Side-chain edits in a minibinder against a Salmonella fimbrial chaperone

The target was a fimbrial assembly chaperone from Salmonella enterica. Its site consisted mainly of exposed beta strands and the loops beside them, and the binder was a 63-residue miniprotein.

Target sequence: MRRLWSPRRFFALMGGQKNVLRIIRTGGNLPEDRESLYWLDIKSIPSSNPDNKHNTLMLAVKAEFKLIYRPKALTQKPEEVADRLTWSRQGRTLTVKNPTPYYMNFATLSVGSQKVKAPRYVAPFGNAQYTLPAAASGPIVWSIINDFGGTGPEHKQTP

Starting binder sequence: MTVRRKFEVTPENPILEWSIIISEDFKWEIEAERKGDTLVITIEATGEDAERLAAFRYRAVAQ

This is the structural model for those sequences.
């Protein structure tokens, strides 16, 4: 099975179903100077008997993957260049700029004692913004998820 | 080298988000099977990607 991935793919499974997905590159022209991101969502659909009188509620379960294609020309790793992120703040708005060709997936992000919940990621050559509490002050501290799902070293920018 | 790993996703232990780095000539196979309240995900990768898969640690994502 071959497929060019759009940014997000969704698959749903019924009870007892089994599906095999083969993820291969089949010729599309992906940028060779930066990473590319694709999403794969696999959902479990609750199965129920249509005539079920014992109103049994089954919860849906989801596995969501970020698939990040890294061109061969990119020889470093996000955690090795994570110190190149730059931060600016105007009022309650914190802005990060990513001058690297790598997705920067945050493991942690804080400003002083204030942790940013769900800091997500910053795309290659992109930026992101966060709204901080008005009282938030102090150094900006961040760490990146490495290639193996672990937390890389901490980095800091002093205001 | 070929590596195959199995992950179980349940309502009590959801896997919300994973980042998987794939190489230029990647060949990945993802098998998904629903067994009751559990979604069983089996991932197979070869070559350079197999080493990443073998050492991979997933993370819980804050809601």

In the starting model, the binder's second strand paired with the target backbone from E64 to R70, and its third strand ran along target N19 to I23. The binder's helix and the following loop lay against target F148. Every structure and binding outcome here came from computation, and none was measured. Each step made one edit to the baseline, meaning the best design up to that point.

Step 1 was K27E, at a binder loop lysine that only grazed target I23. Predicted binding was unchanged, and the baseline kept K27. The glutamate made only faint contact with target R22, I23 and I24, so it was probably too peripheral for the charge reversal to matter.

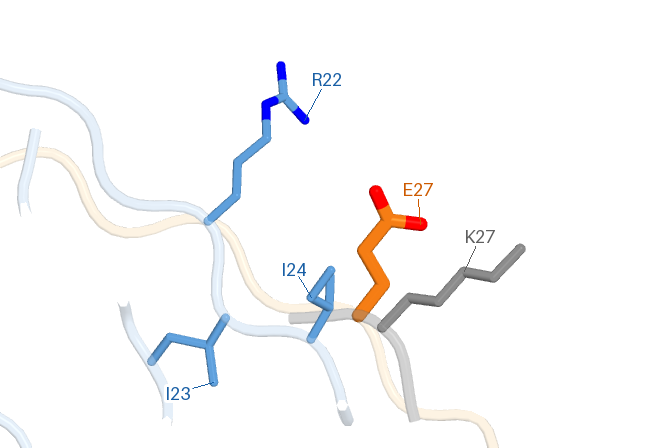
K27E beside target R22, I23 and I24, with the old side chain in gray, the new one in orange and target residues in blue. The close-ups each come from a single predicted structure, whose polar contacts are dashed; the description keeps to bonds found in a majority of the models.

Step 2, E29M, replaced a third-strand glutamate that lay against target V20 and formed a salt bridge with target R22. It scored about level with the baseline and was not kept. Methionine held the V20 contact but lost R22, while binder P14 and L16 gained backbone hydrogen bonds to the target. Either the salt bridge was worth little or those gains offset it.

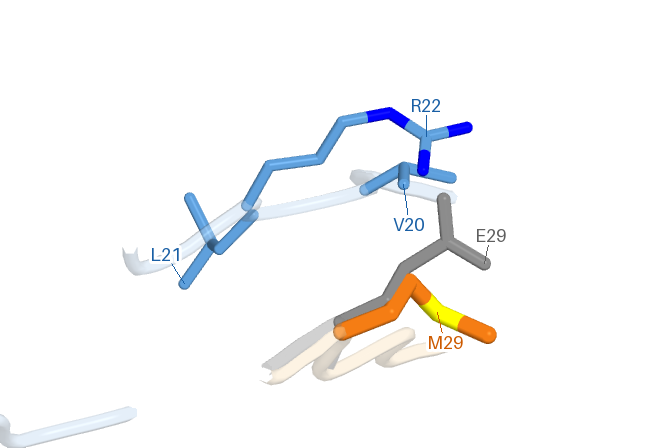
E29M with target V20, L21 and R22.

Step 3 was W18G in the second strand. The tryptophan rested on target F65, and its backbone hydrogen-bonded to target E64 and K66. Computed binding went up, and W18G entered the baseline. Glycine gave up the F65 contact but preserved the backbone bonds, and nearby binder P14 and I15 engaged target K62, although binder P11 and R59 lost contacts. Removing the bulky ring may have let this end of the strand settle more closely against the target.

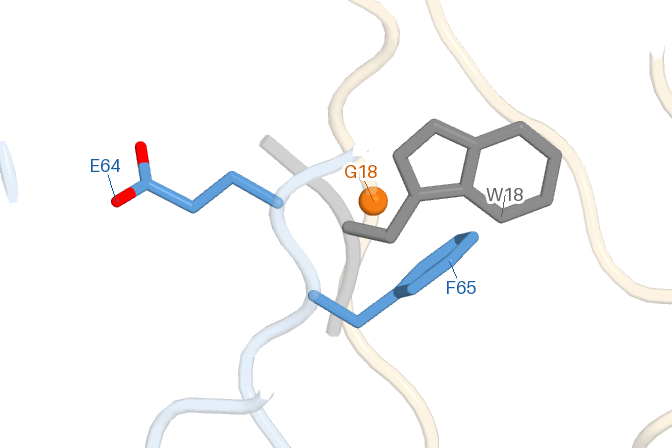
W18G with target E64 and F65.

Step 4, G18N, changed that glycine, which met target E64 and K66 through its backbone alone. Predicted affinity was about the same, so G18 stayed. Asparagine only brushed K66, and binder I15 now hydrogen-bonded to the backbone of target E64. The strand seemed able to accommodate a modest neutral side chain by adjusting its pairing.

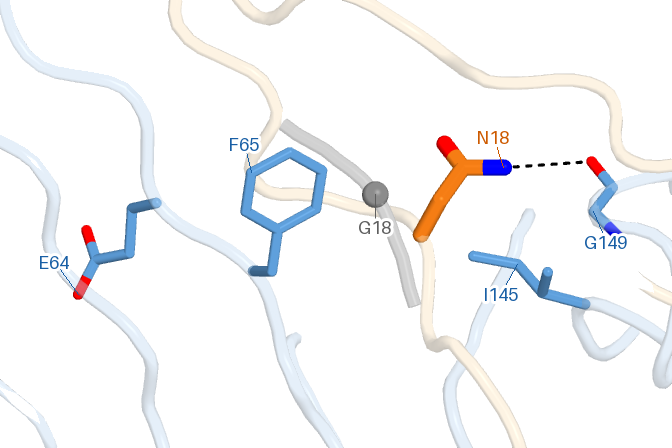
G18N with target E64, F65, I145 and G149.

Step 5 was A55V, at a helix alanine touching target F148. Computed binding held steady, and the edit was dropped. Valine contacted target I145 and G149 instead, while binder R57 lost its backbone bond to F148, which looked like an even trade.

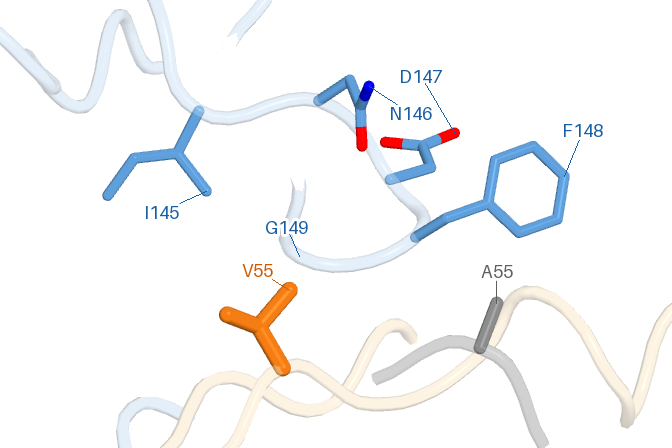
A55V near target I145, F148 and G149, with the old binder laid onto the new pose.

Step 6, S19E, replaced a second-strand serine that scarcely reached target K66. It scored far above the baseline and was carried forward. The glutamate lay against target K66 and N105 and formed a salt bridge with the lysine. The likely explanation was that a longer, negatively charged side chain could reach and complement a positive charge right beside the paired strands.

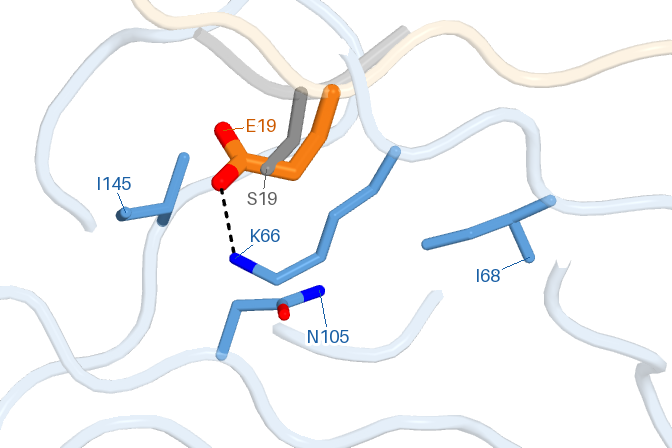
S19E with target K66, I68, N105 and I145.

Step 7 was E33R, where the binder's third strand leaned on target K18. Predicted binding was unchanged, and E33 remained. Arginine touched K18 as well, despite sharing its charge, suggesting that this contact depended little on electrostatics.

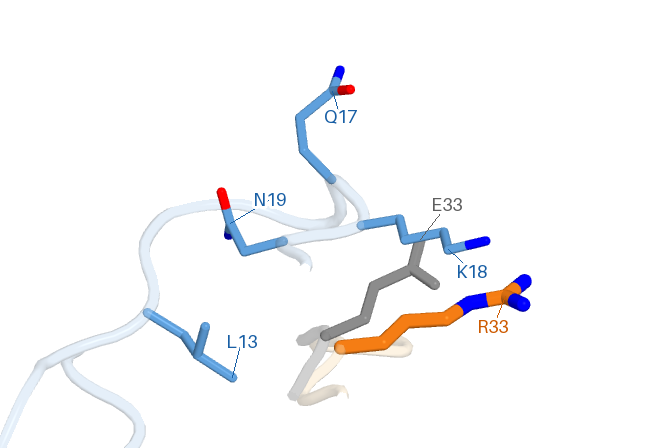
E33R with target L13, Q17, K18 and N19.

Step 8, R57V, changed a loop arginine that touched target G149 and made a backbone hydrogen bond to target F148. The variant scored level with the baseline and was set aside. Valine lost the G149 contact but kept the hydrogen bond, so the backbone was probably what counted here.

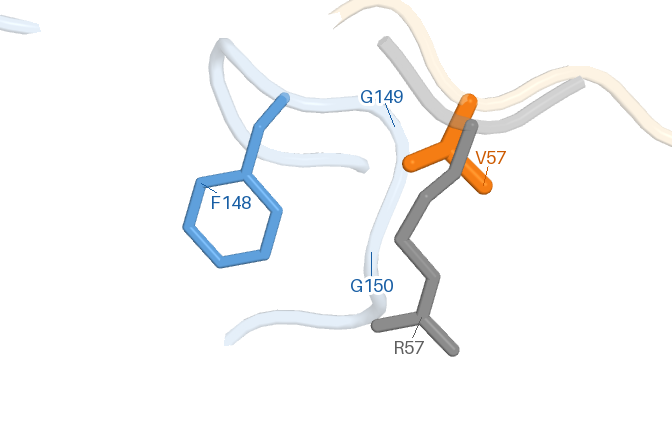
R57V with target F148, G149 and G150.

Step 9 was V9Y, at a first-strand valine seated against target V61. Predicted affinity was much lower, and the baseline kept V9. Tyrosine still touched V61, but binder I15 lost its contact with target K62, among other shifts. The large ring may have crowded a space suited to valine and disturbed the neighboring strand, though the contacts did not fully explain so large a drop.

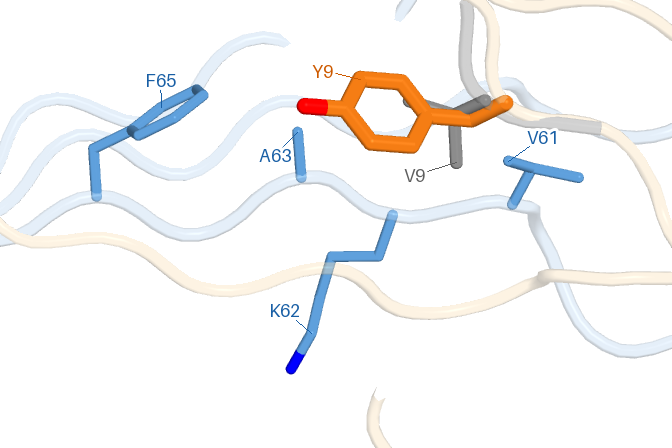
V9Y with target V61, K62, A63 and F65.

Step 10, F26D, replaced a loop phenylalanine lying across target I23, I24 and R25. The edit was predicted to stabilize the complex and joined the baseline. Aspartate formed a salt bridge with target R22 and a backbone hydrogen bond with I23, while still touching I24. Binder I41 and I43 also gained contact with target F65. Charge pairing and a better-anchored backbone plausibly outweighed the lost aromatic surface.

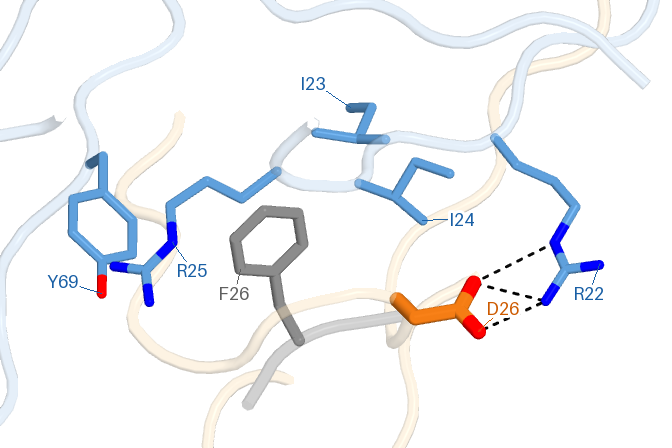
F26D with target R22, I23, I24, R25 and Y69.

Step 11 was E19M, at the glutamate that touched target N105 and was salt-bridged to target K66. Computed binding went down, so E19 stayed. Methionine reached more of the target, touching I68 and I145 as well as K66 and N105, but could not form the salt bridge. Together with S19E, this pointed to charge, more than length alone, as the useful property here.

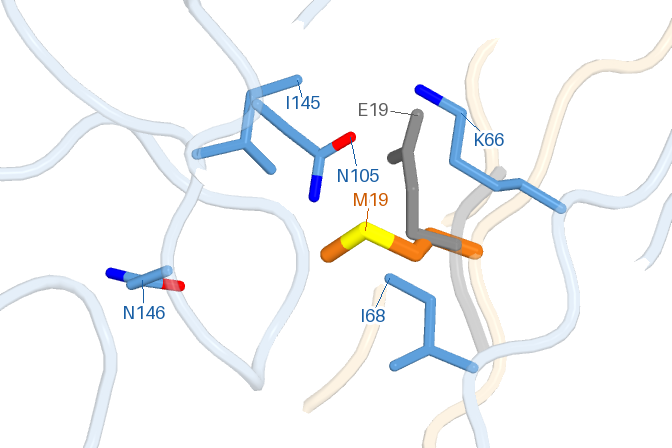
E19M with target K66, I68, N105 and I145.

Step 12, G18D, returned to the glycine whose backbone paired with target E64 and K66. It scored far below the baseline and was discarded. Aspartate kept those bonds and pressed against target F65, while binder P14 and I15 lost contacts with target V61 and K62. Since the similarly sized asparagine had been tolerated, the probable cost was a negative charge beside a nonpolar ring and near acidic E64.

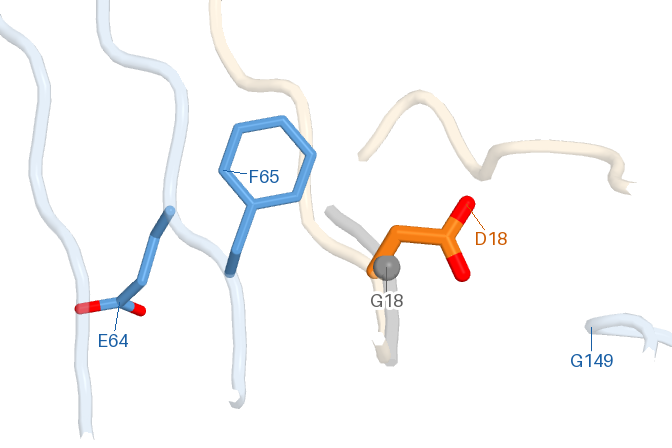
G18D with target E64, F65 and G149.

Step 13 repeated E33R on a baseline that now carried F26D, with the glutamate still against target K18. Predicted affinity again stayed about the same, and the edit was not adopted. This time arginine only skimmed target L13, Q17 and K18, consistent with a side chain that contributed little.

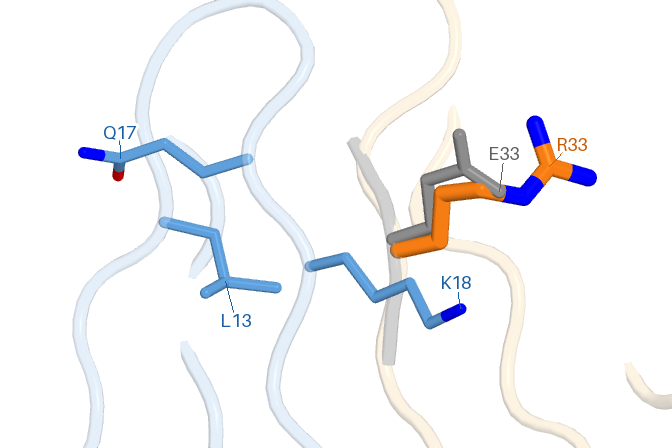
E33R with target L13, Q17 and K18.

Step 14 was D37V, at a loop aspartate in marginal contact with target M58 and V61. Computed binding did not shift appreciably, leaving D37 in place. Valine made firmer contact with M58, but this small hydrophobic patch at the rim apparently added little.

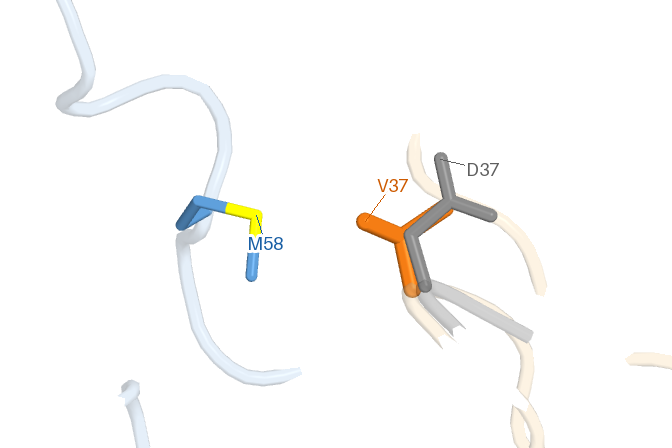
D37V with target M58.

Step 15, Y58P, changed a loop tyrosine that had no consistent contact with the target. Predicted binding was improved, and the variant became the baseline. Proline itself only grazed target F65. Elsewhere, binder E19 gained contact with target I68, while binder I43 and R57 lost some packing. These changes offered no clear explanation, although proline restricts the backbone and may have held the loop in a favorable shape.

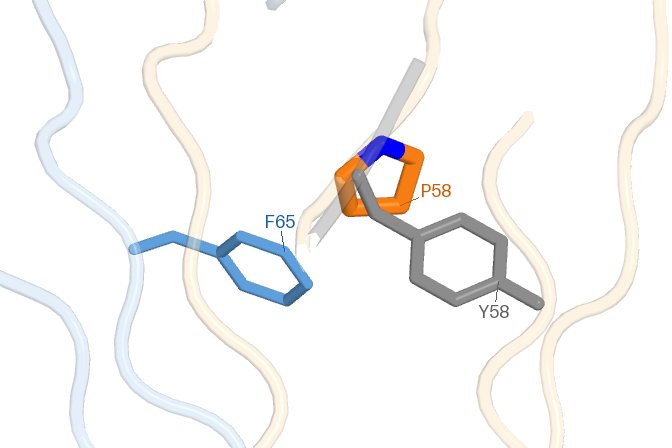
Y58P with target F65.

Step 16 was A32V in the third strand, where alanine touched target I42 and hydrogen-bonded to the backbone of target N19. It scored on a par with the baseline, which kept A32. Valine retained both interactions and also reached target L13, while binder I41 lost target A63. There seemed to be room for the extra methyl groups but no net reward.

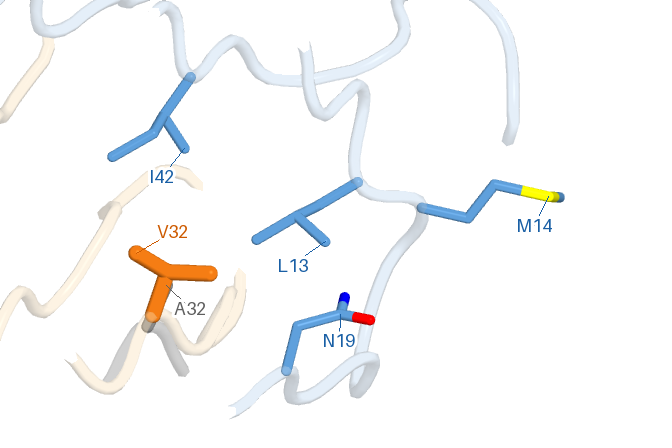
A32V with target L13, M14, N19 and I42.

Step 17, W28I, replaced a third-strand tryptophan that rested on target I23 and paired with its backbone. Predicted binding was unchanged, and W28 stayed. Isoleucine did both jobs, suggesting that a smaller hydrophobic residue was enough.

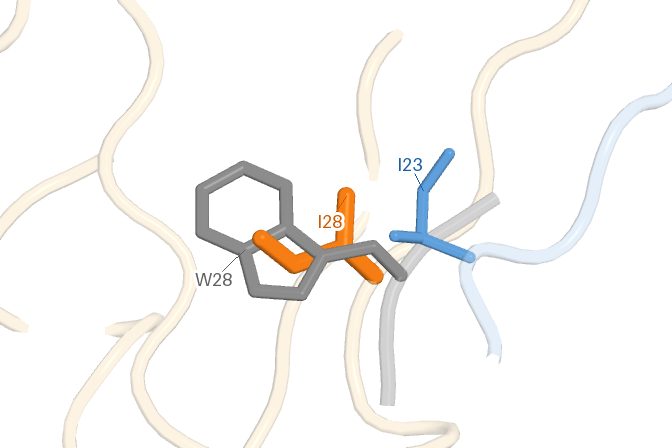
W28I with target I23.

Step 18 was I20L. This second-strand isoleucine sat against target F65 and L67, with backbone bonds to target K66 and I68. Computed binding was essentially the same, and the baseline stood. Leucine reproduced all of those contacts, so the patch apparently accepted either branching pattern.

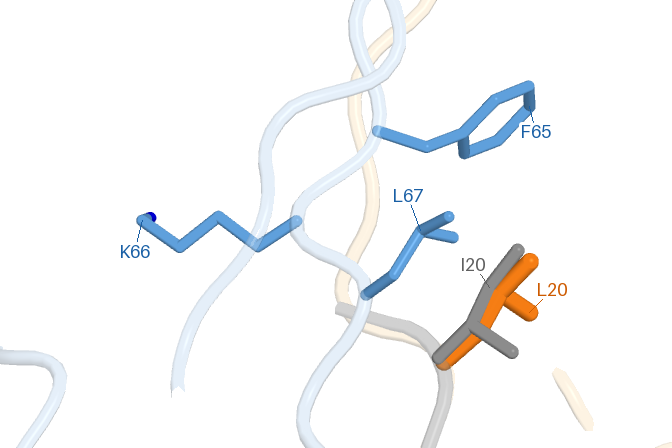
I20L with target F65, K66 and L67.

Step 19, A55W, revisited the helix alanine next to target F148. The variant scored about even with the baseline and was not kept. Tryptophan touched only F148, as alanine had, so its added bulk probably lay mostly outside the interface.

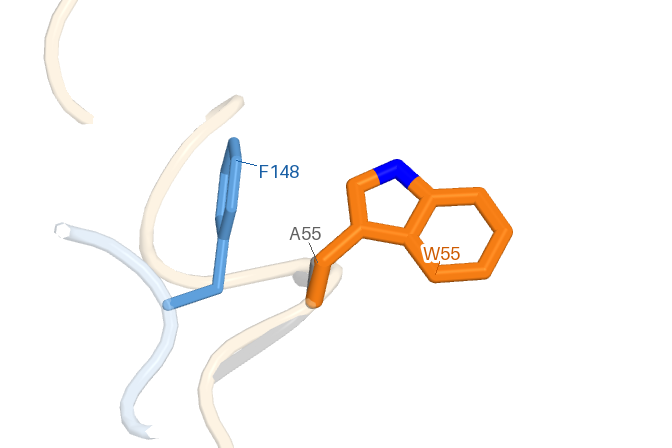
A55W with target F148.

The best design in the series carried W18G, S19E, F26D and Y58P. Its predicted affinity was far higher than that of the starting binder, and its interface was modelled with confidence.

Final binder sequence: MTVRRKFEVTPENPILEGEIIISEDDKWEIEAERKGDTLVITIEATGEDAERLAAFRPRAVAQ

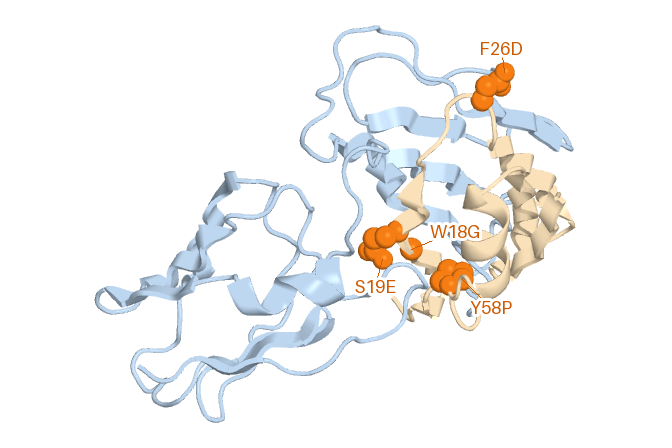
The whole final complex, with the target in pale blue, the binder in pale orange and side chains that differ from the start as orange spheres.

Overall, the predictions favored a binder that paired its backbone with the target on both sides of the site. Binder L16, G18, I20 and I22 followed target K62 to R70, while binder D26, W28, I30, A32 and R34 followed target I23 back to Q17. Hydrophobic side chains accompanied this pairing, with binder I20 on target F65 and L67, binder W28 and I30 on target I23, and binder L39 and I41 on target I42. Leucine served equally well at position 20, as did isoleucine at 28.

On that framework, the models preferred acidic residues at binder positions 19 and 26, within reach of target K66 and R22. They also favored glycine or neutral asparagine at 18, a compact valine at 9 and proline at 58. The edits tried at binder positions 27, 29, 32, 33, 37, 55 and 57 made little difference. For predicted binding, the choices to avoid were tyrosine at 9, tryptophan or especially aspartate at 18, and giving up the negative charge at 19 or 26, even in exchange for more hydrophobic contact.